Designing a nanobody against a Pedobacter DUF1292 protein

The target was a DUF1292 domain-containing protein from Pedobacter: MFLYFLNSRPLPNKKADWMLSIKNRPMESFEIQLLEDHFKIEPLENGLYRILEGENKLGVIYAEADGDQVVWETQDELDYDFVQQIGELITEHNM

The starting nanobody, numbered sequentially along its chain, was: QVKLQESGGGLVQPGGSLRLSCASSVPISVLETMGWYRQAPGKQRELVAGISSGGETDYADSVKGRFTISRDDAKNTVFLQMNSLTTEDTAVYYCNALGPKSGLPVNYWGQGTQVTVSS

A model of the two together, with the target as the first chain:
Amino acid sequence: MFLYFLNSRPLPNKKADWMLSIKNRPMESFEIQLLEDHFKIEPLENGLYRILEGENKLGVIYAEADGDQVVWETQDELDYDFVQQIGELITEHNM
Amino acid sequence: QVKLQESGGGLVQPGGSLRLSCASSVPISVLETMGWYRQAPGKQRELVAGISSGGETDYADSVKGRFTISRDDAKNTVFLQMNSLTTEDTAVYYCNALGPKSGLPVNYWGQGTQVTVSS
Repeated sequence: MFLYFLNSRPLPNKKADWMLSIKNRPMESFEIQLLEDHFKIEPLENGLYRILEGENKLGVIYAEADGDQVVWETQDELDYDFVQQIGELITEHNM
Repeated sequence: QVKLQESGGGLVQPGGSLRLSCASSVPISVLETMGWYRQAPGKQRELVAGISSGGETDYADSVKGRFTISRDDAKNTVFLQMNSLTTEDTAVYYCNALGPKSGLPVNYWGQGTQVTVSS
């Protein structure tokens, strides 16, 4: 349903903002490596993850259920395969 | 597998009321958040209302004072009471839940229920 929208607005920060009262769990950033590139992953509230390269904010992604599978989605202008690859690395980190 | 089923949509006149229900196949106490989103033709899906497992609520500015989200854990159901409806509230309304899957917070969506406000 919400696949590949052109990024004309920030990620639904409204979703994150309405959950501000649930902040008792510390959410630490972590690093991942995709091929020769390094990214910082910033977990946000409501299951959102910000992707950074250095100080550059690339976008925000989130996981959705698709039957028995998980599909990664974004409302930012990010390549679909890139989003899935980063999402898989996040999944592996949380295991 | 979390499954969400909306009901309660329909045709209503401006100024009228509707109550939407979202039944969950799992206890809603195990879901971090639940909420309602809506999508009008040609528009992106937008948040309408959300409710946390602790019962805290939040609303889009456009519906504050008119809509009320609530939960009934014994019935595994979340409700959206919609009052003072206008034609601008016409949309497909989707139930959403954020819950665990494979160690991740994952979004689950219902199929949607149509709300049409028309004079």

All structures and binding effects described here were predicted by computer, and none was measured in a laboratory.

1. I51→V/E56→H/P105→S versus the parent, here the starting design, came out equivalent in predicted binding. In the binder's CDR2, position 51 lost a faint contact with target W18, while H56 gained one with target I22. In CDR3, proline had rested on target G47, which serine only grazed. The binder shifted, and the gains and losses may have cancelled, so the parent was kept.

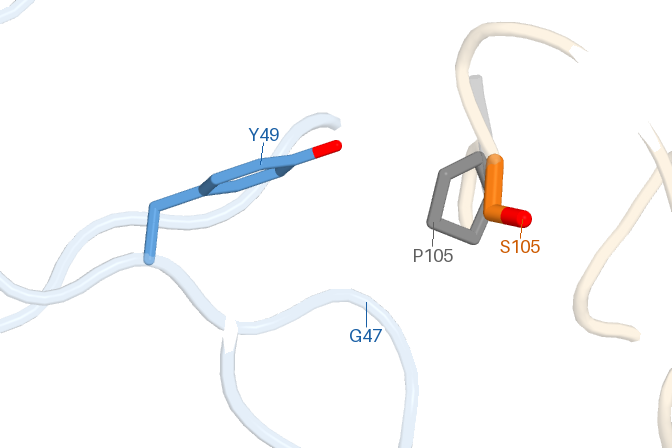
P105→S beside target G47 and Y49, with the old side chain gray, the new one orange and target residues blue. Here and below, any dashes link polar atoms that lie close in one sampled model; the text counts only contacts that most of the models share.

2. With G50→S/L98→Y in place, predicted binding was far weaker than for the parent. G50 in CDR2 had brushed target W18, and L98 in CDR3 had lain against target N46. Both replacements added bulk, so crowding was plausible, but the variant could not be placed reliably on the target.

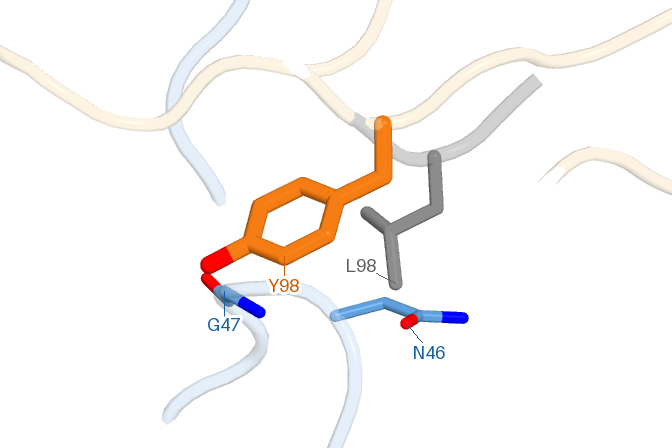
L98→Y beside target N46 and G47.

3. Predicted binding by the T33→V/M34→W/N107→Q variant trailed far behind the parent's. In CDR1, T33 had met target M19 and M34 had skimmed target W18. N107 in CDR3 had paired its backbone with target A63 and A65, as neighboring strands do. No dependable structure emerged to show whether that pairing suffered or the bulky tryptophan distorted CDR1.

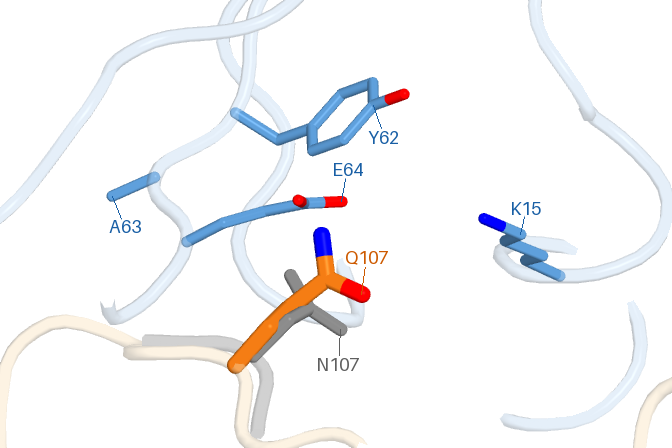
N107→Q overlaid on the parent complex, near target Y62, A63 and E64.

4. The story with T33→R/G103→R was that it bound worse in the prediction. Long, positive side chains replaced a threonine against target M19 and a CDR3 glycine just within reach of target N94. Either site may have lacked room, though the new arrangement was uncertain.

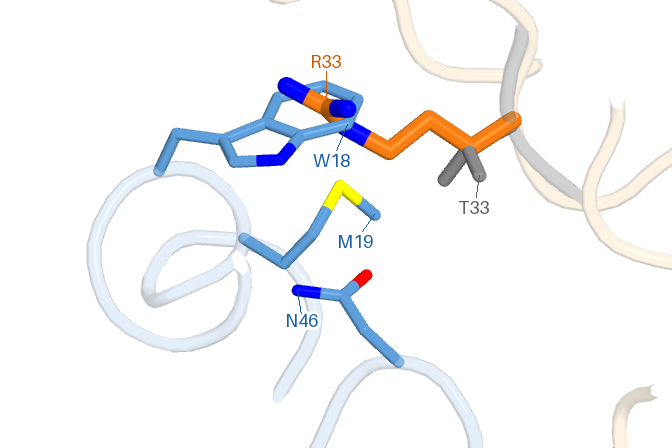
T33→R overlaid on the parent complex, near target W18, M19 and N46.

5. G50→I/L98→N, set against the parent, was predicted to be weaker, and its contacts were unresolved. Isoleucine may have crowded target W18, while the polar asparagine may have been a poor substitute for leucine's nonpolar surface against target N46.

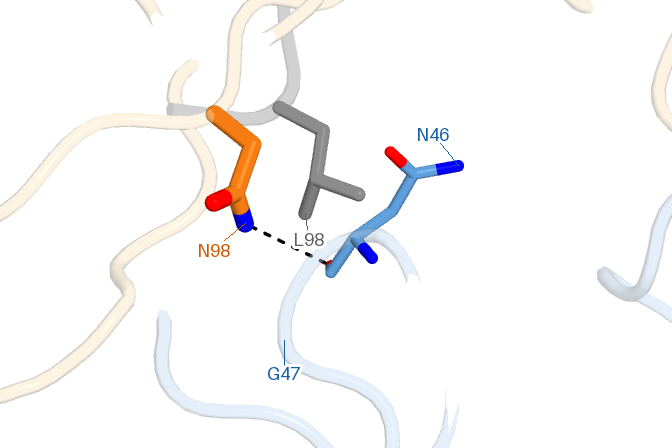
L98→N beside target N46 and G47.

6. With L104→D/Y108→P in CDR3, modelled binding was far weaker than for the parent. L104 had nestled against target W72, T91 and N94, and Y108 against target A65. No trustworthy complex resulted, but burying a charge is costly, and proline could have strained the backbone next to the strand pairing.

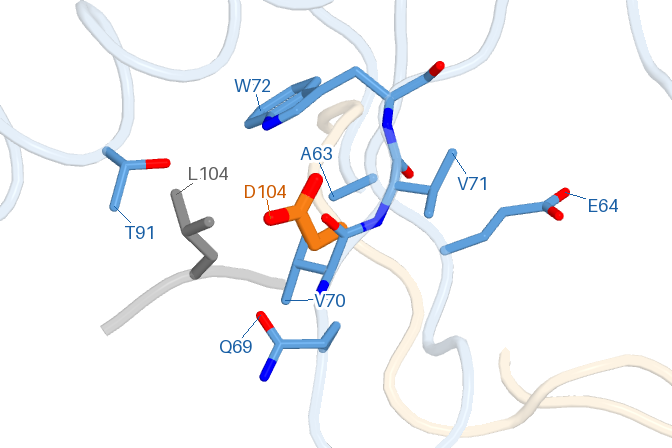
L104→D overlaid on the parent complex, near target V70, W72 and T91.

7. Computed binding by the K101→H/G103→P/L104→R variant fell far short of the parent's, with no clear binding geometry. It removed the CDR3 lysine that had reached target D68 and V70, stiffened the loop near target N94, and put a charge where leucine had met target W72. Any of these could have hurt.

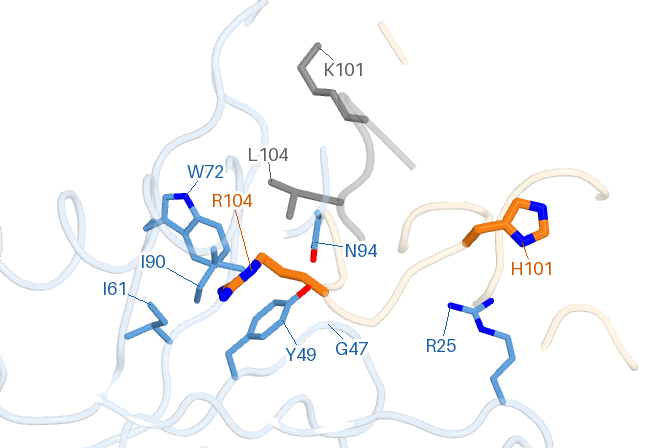
L104→R/K101→H overlaid on the parent complex, near target Y49, W72 and N94.

8. As for S52→I/E56→Y/Y108→W, it was predicted to bind far worse. In CDR2, S52 had touched target I22 and E56 had lacked a regular partner, while binder Y108 had covered target A65. All three side chains grew, which suggested crowding, although no reliable structure confirmed it.

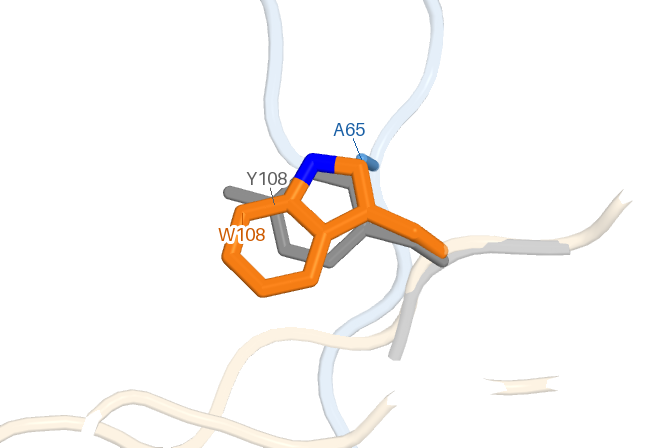
Y108→W overlaid on the parent complex, beside target A65.

9. S52→Y/K101→I/P105→T versus the parent gave weaker predicted binding and an uncertain placement. The original residues had contacted target I22, D68 with V70, and G47, respectively. Losing lysine's positive charge near the acidic target D68 was one possible cost, and added bulk beside target I22 was another.

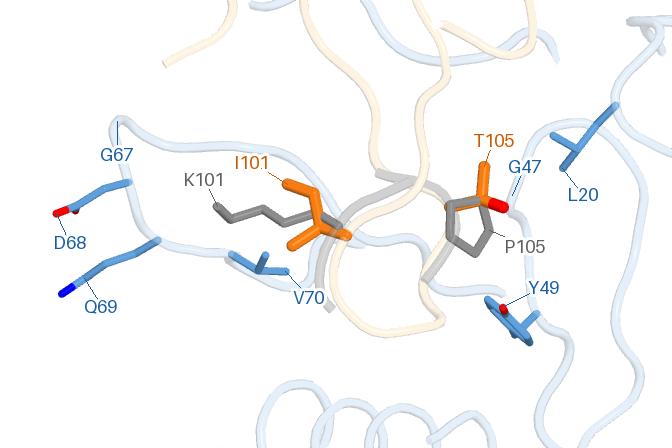
P105→T/K101→I near target G47, D68 and V70.

10. With L98→S/G103→D/L104→F in place, expected binding was far weaker than for the parent, and the interface was left undefined. Serine offered less surface to target N46, and aspartate added charge near target N94. Phenylalanine preserved a hydrophobic partner for target W72, but its own effect could not be separated out.

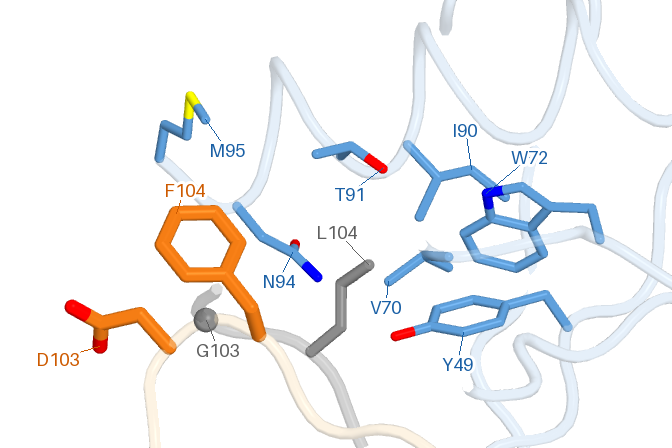
L104→F/G103→D overlaid on the parent complex, near target W72, T91 and N94.

11. Modelled binding by the D58→S/L98→R/V106→T variant lagged far behind the parent's. D58 in CDR2 had leaned on target W18, and V106 in CDR3 had lain along target A63, E64 and A65. Threonine's hydroxyl may have suited those alanines poorly, or arginine may not have fitted beside target N46. The predicted complex was too uncertain to tell.

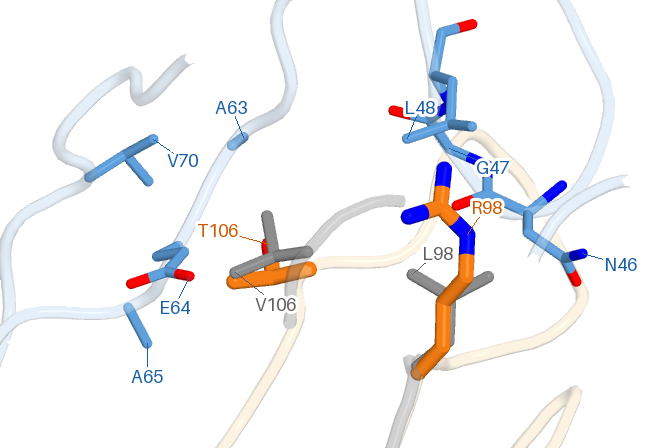
V106→T/L98→R overlaid on the parent complex, near target N46, A63 and A65.

12. The verdict on E32→K/P105→Q/N107→D was far worse predicted binding, with no settled structure. E32 in CDR1 had made no lasting contact, whereas binder P105 had sat on target G47. The binder's N107 had hydrogen-bonded to the backbone of target A63. Aspartate lacks asparagine's side-chain donor and might also have been repelled by target E64.

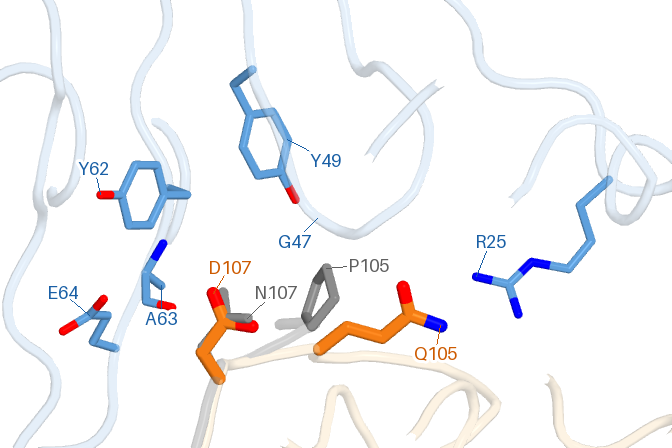
N107→D/P105→Q overlaid on the parent complex, near target G47, A63 and E64.

13. D58→Q/L104→E, compared with the parent, was far weaker in the prediction and found no convincing position. It altered a contact with target W18 and again put a charge in place of the leucine against target W72. Together with the aspartate and arginine variants, this suggested a preference for a nonpolar side chain there.

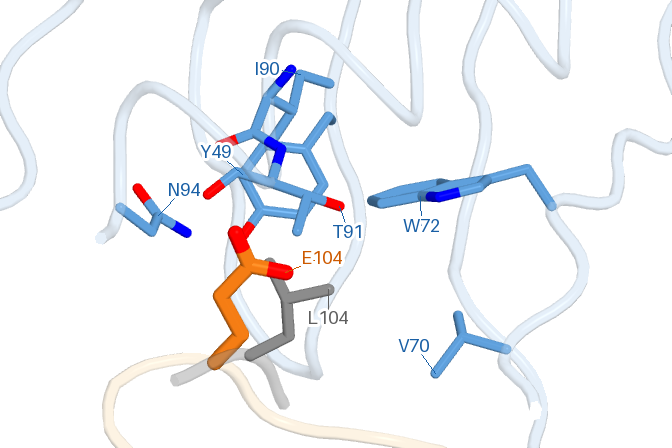
L104→E overlaid on the parent complex, near target W72, T91 and N94.

14. With D58→T/P105→R/N107→H in place, predicted binding was far stronger, and this variant became the parent. H107 kept the backbone pairing with target A63 and A65, and now lay against target Y62 and N46, hydrogen-bonding to the latter's backbone. Its flat, polar ring plausibly suited both roles. T58 gave up the contact with target W18, and R105 only skimmed the surface around target G47. As the binder shifted, its T33 gained a hydrogen bond to target N46 and its K101 reached target Q69. The changes came together, so none could take sole credit.

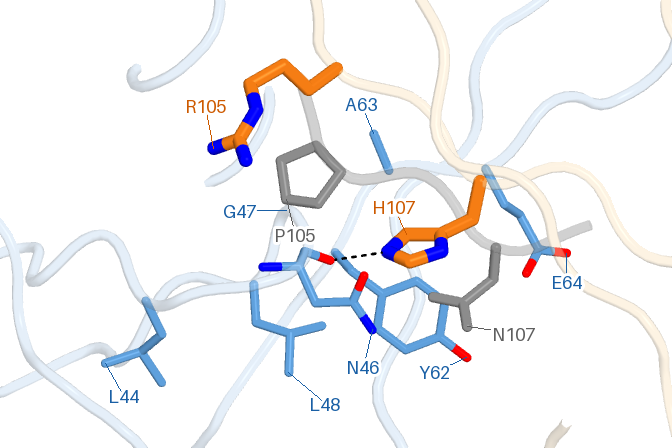
N107→H/P105→R near target N46, G47, Y62 and A63.

15. Predicted binding by the T58→I/V106→Y/Y108→S variant fell far below that of the new parent. T58 had no steady partner, but V106 had fitted against target A63, E64, A65 and V70, and Y108 against target A65. No credible complex emerged, though tyrosine may have overfilled the valine's site while serine left target A65 uncovered.

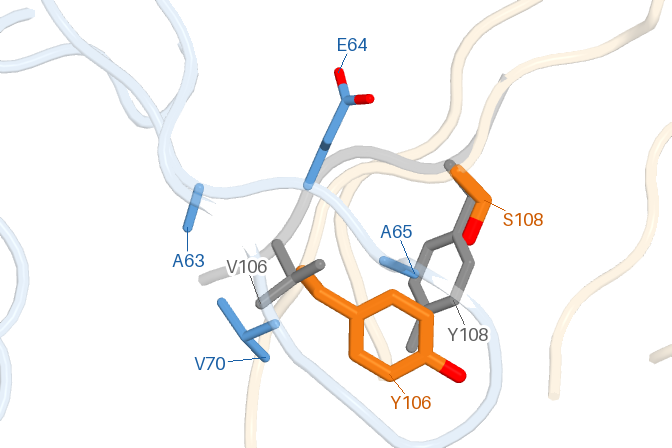
V106→Y/Y108→S overlaid on the parent complex, near target A63, E64, A65 and V70.

16. The upshot of T58→E/R105→A/Y108→F was worse predicted binding. E58 gained contacts along target L20, S21 and I22, including hydrogen bonds to S21. A105 touched the target only lightly, as arginine had, and F108 stayed on target A65. However, the binder moved, and its K101 lost target D68, Q69 and V70, which may have outweighed the gains.

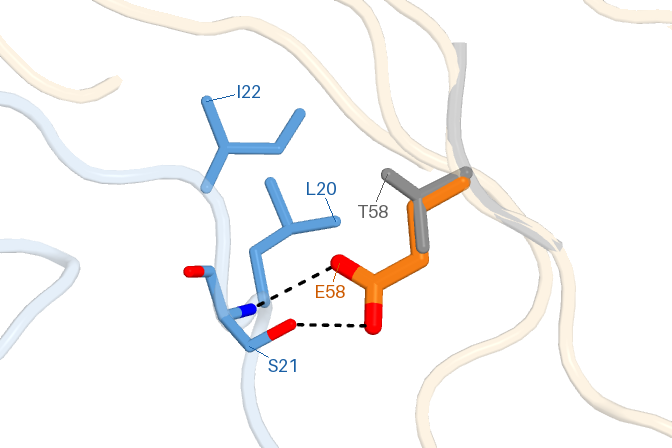
T58→E beside target L20, S21 and I22, with the parent overlaid on the variant complex.

17. L98→I/R105→Y versus the parent came out weaker in computed binding. I98 retained target N46 but not G47, and Y105 made only glancing contacts. The binder shifted, losing its T33 hydrogen bond to target N46, its K101 contact with target Q69 and its L104 contact with target T91. The cost seemed to be spread across the interface.

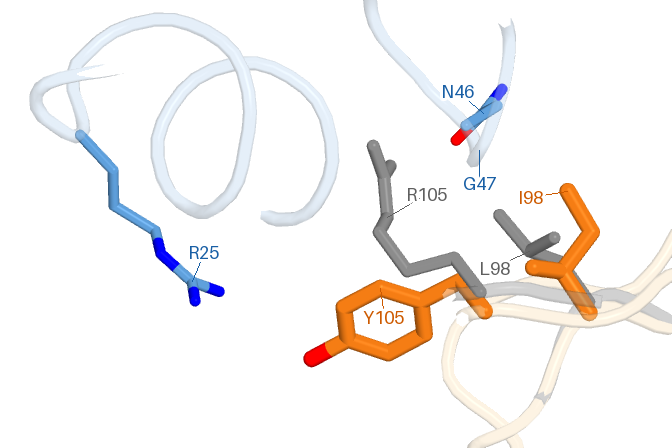
R105→Y/L98→I near target R25, N46 and G47, with the parent overlaid on the variant complex.

18. With L31→F/S102→L in place, predicted binding was stronger than for the parent, and both changes were kept. Position 31 in CDR1 made no stable target contact before or after. L102 in CDR3 brushed target D68, Q69 and V70, where serine had made no consistent contact, while the binder shifted and lost its T33 hydrogen bond to target N46. These contacts did not clearly explain the gain.

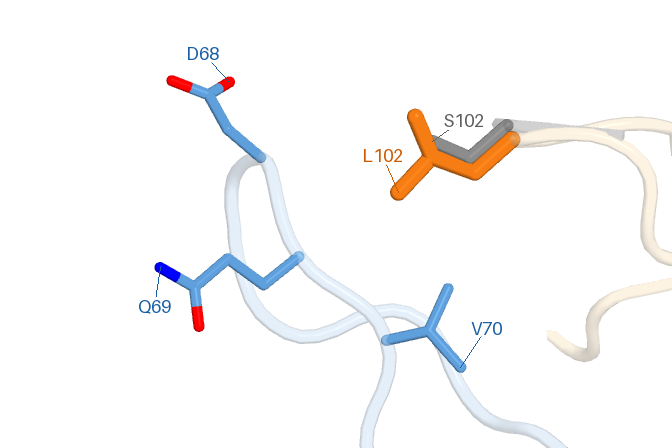
S102→L beside target D68, Q69 and V70.

The best design carried L31→F/D58→T/S102→L/P105→R/N107→H, had a confidently modelled interface, and was predicted to bind far better than the start: QVKLQESGGGLVQPGGSLRLSCASSVPISVFETMGWYRQAPGKQRELVAGISSGGETTYADSVKGRFTISRDDAKNTVFLQMNSLTTEDTAVYYCNALGPKLGLRVHYWGQGTQVTVSS

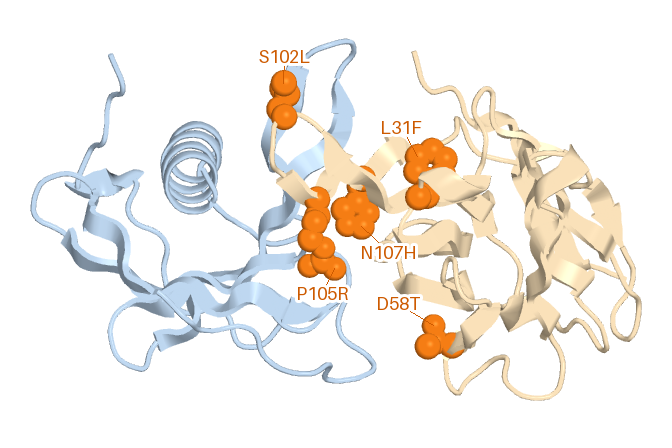
The final complex, with the target pale blue, the binder pale orange and side chains that differ from the start as orange spheres.

Overall, the predictions favored a binder that laid CDR3 along the target strand from Y62 to A65. That meant a compact, nonpolar V106, an aromatic residue at 108, and an H107 that paired with the strand through its backbone while reaching target N46 and Y62. Around this core, they favored leucine at 98 against target N46, a long, positive K101 by target D68, and leucine at 104 against target V70, W72 and T91. The binder's framework contributed too, with W109 hydrogen-bonding to target E64, and Q44 and R45 to target Q75.

The predictions disfavored variants that put a charge at binder position 104, replaced L98, K101, G103 or V106, or enlarged G50 or S52. Extra CDR2 contacts did not help when CDR3 contacts were lost alongside them. Because every variant combined changes, these preferences remained inferences about the individual positions.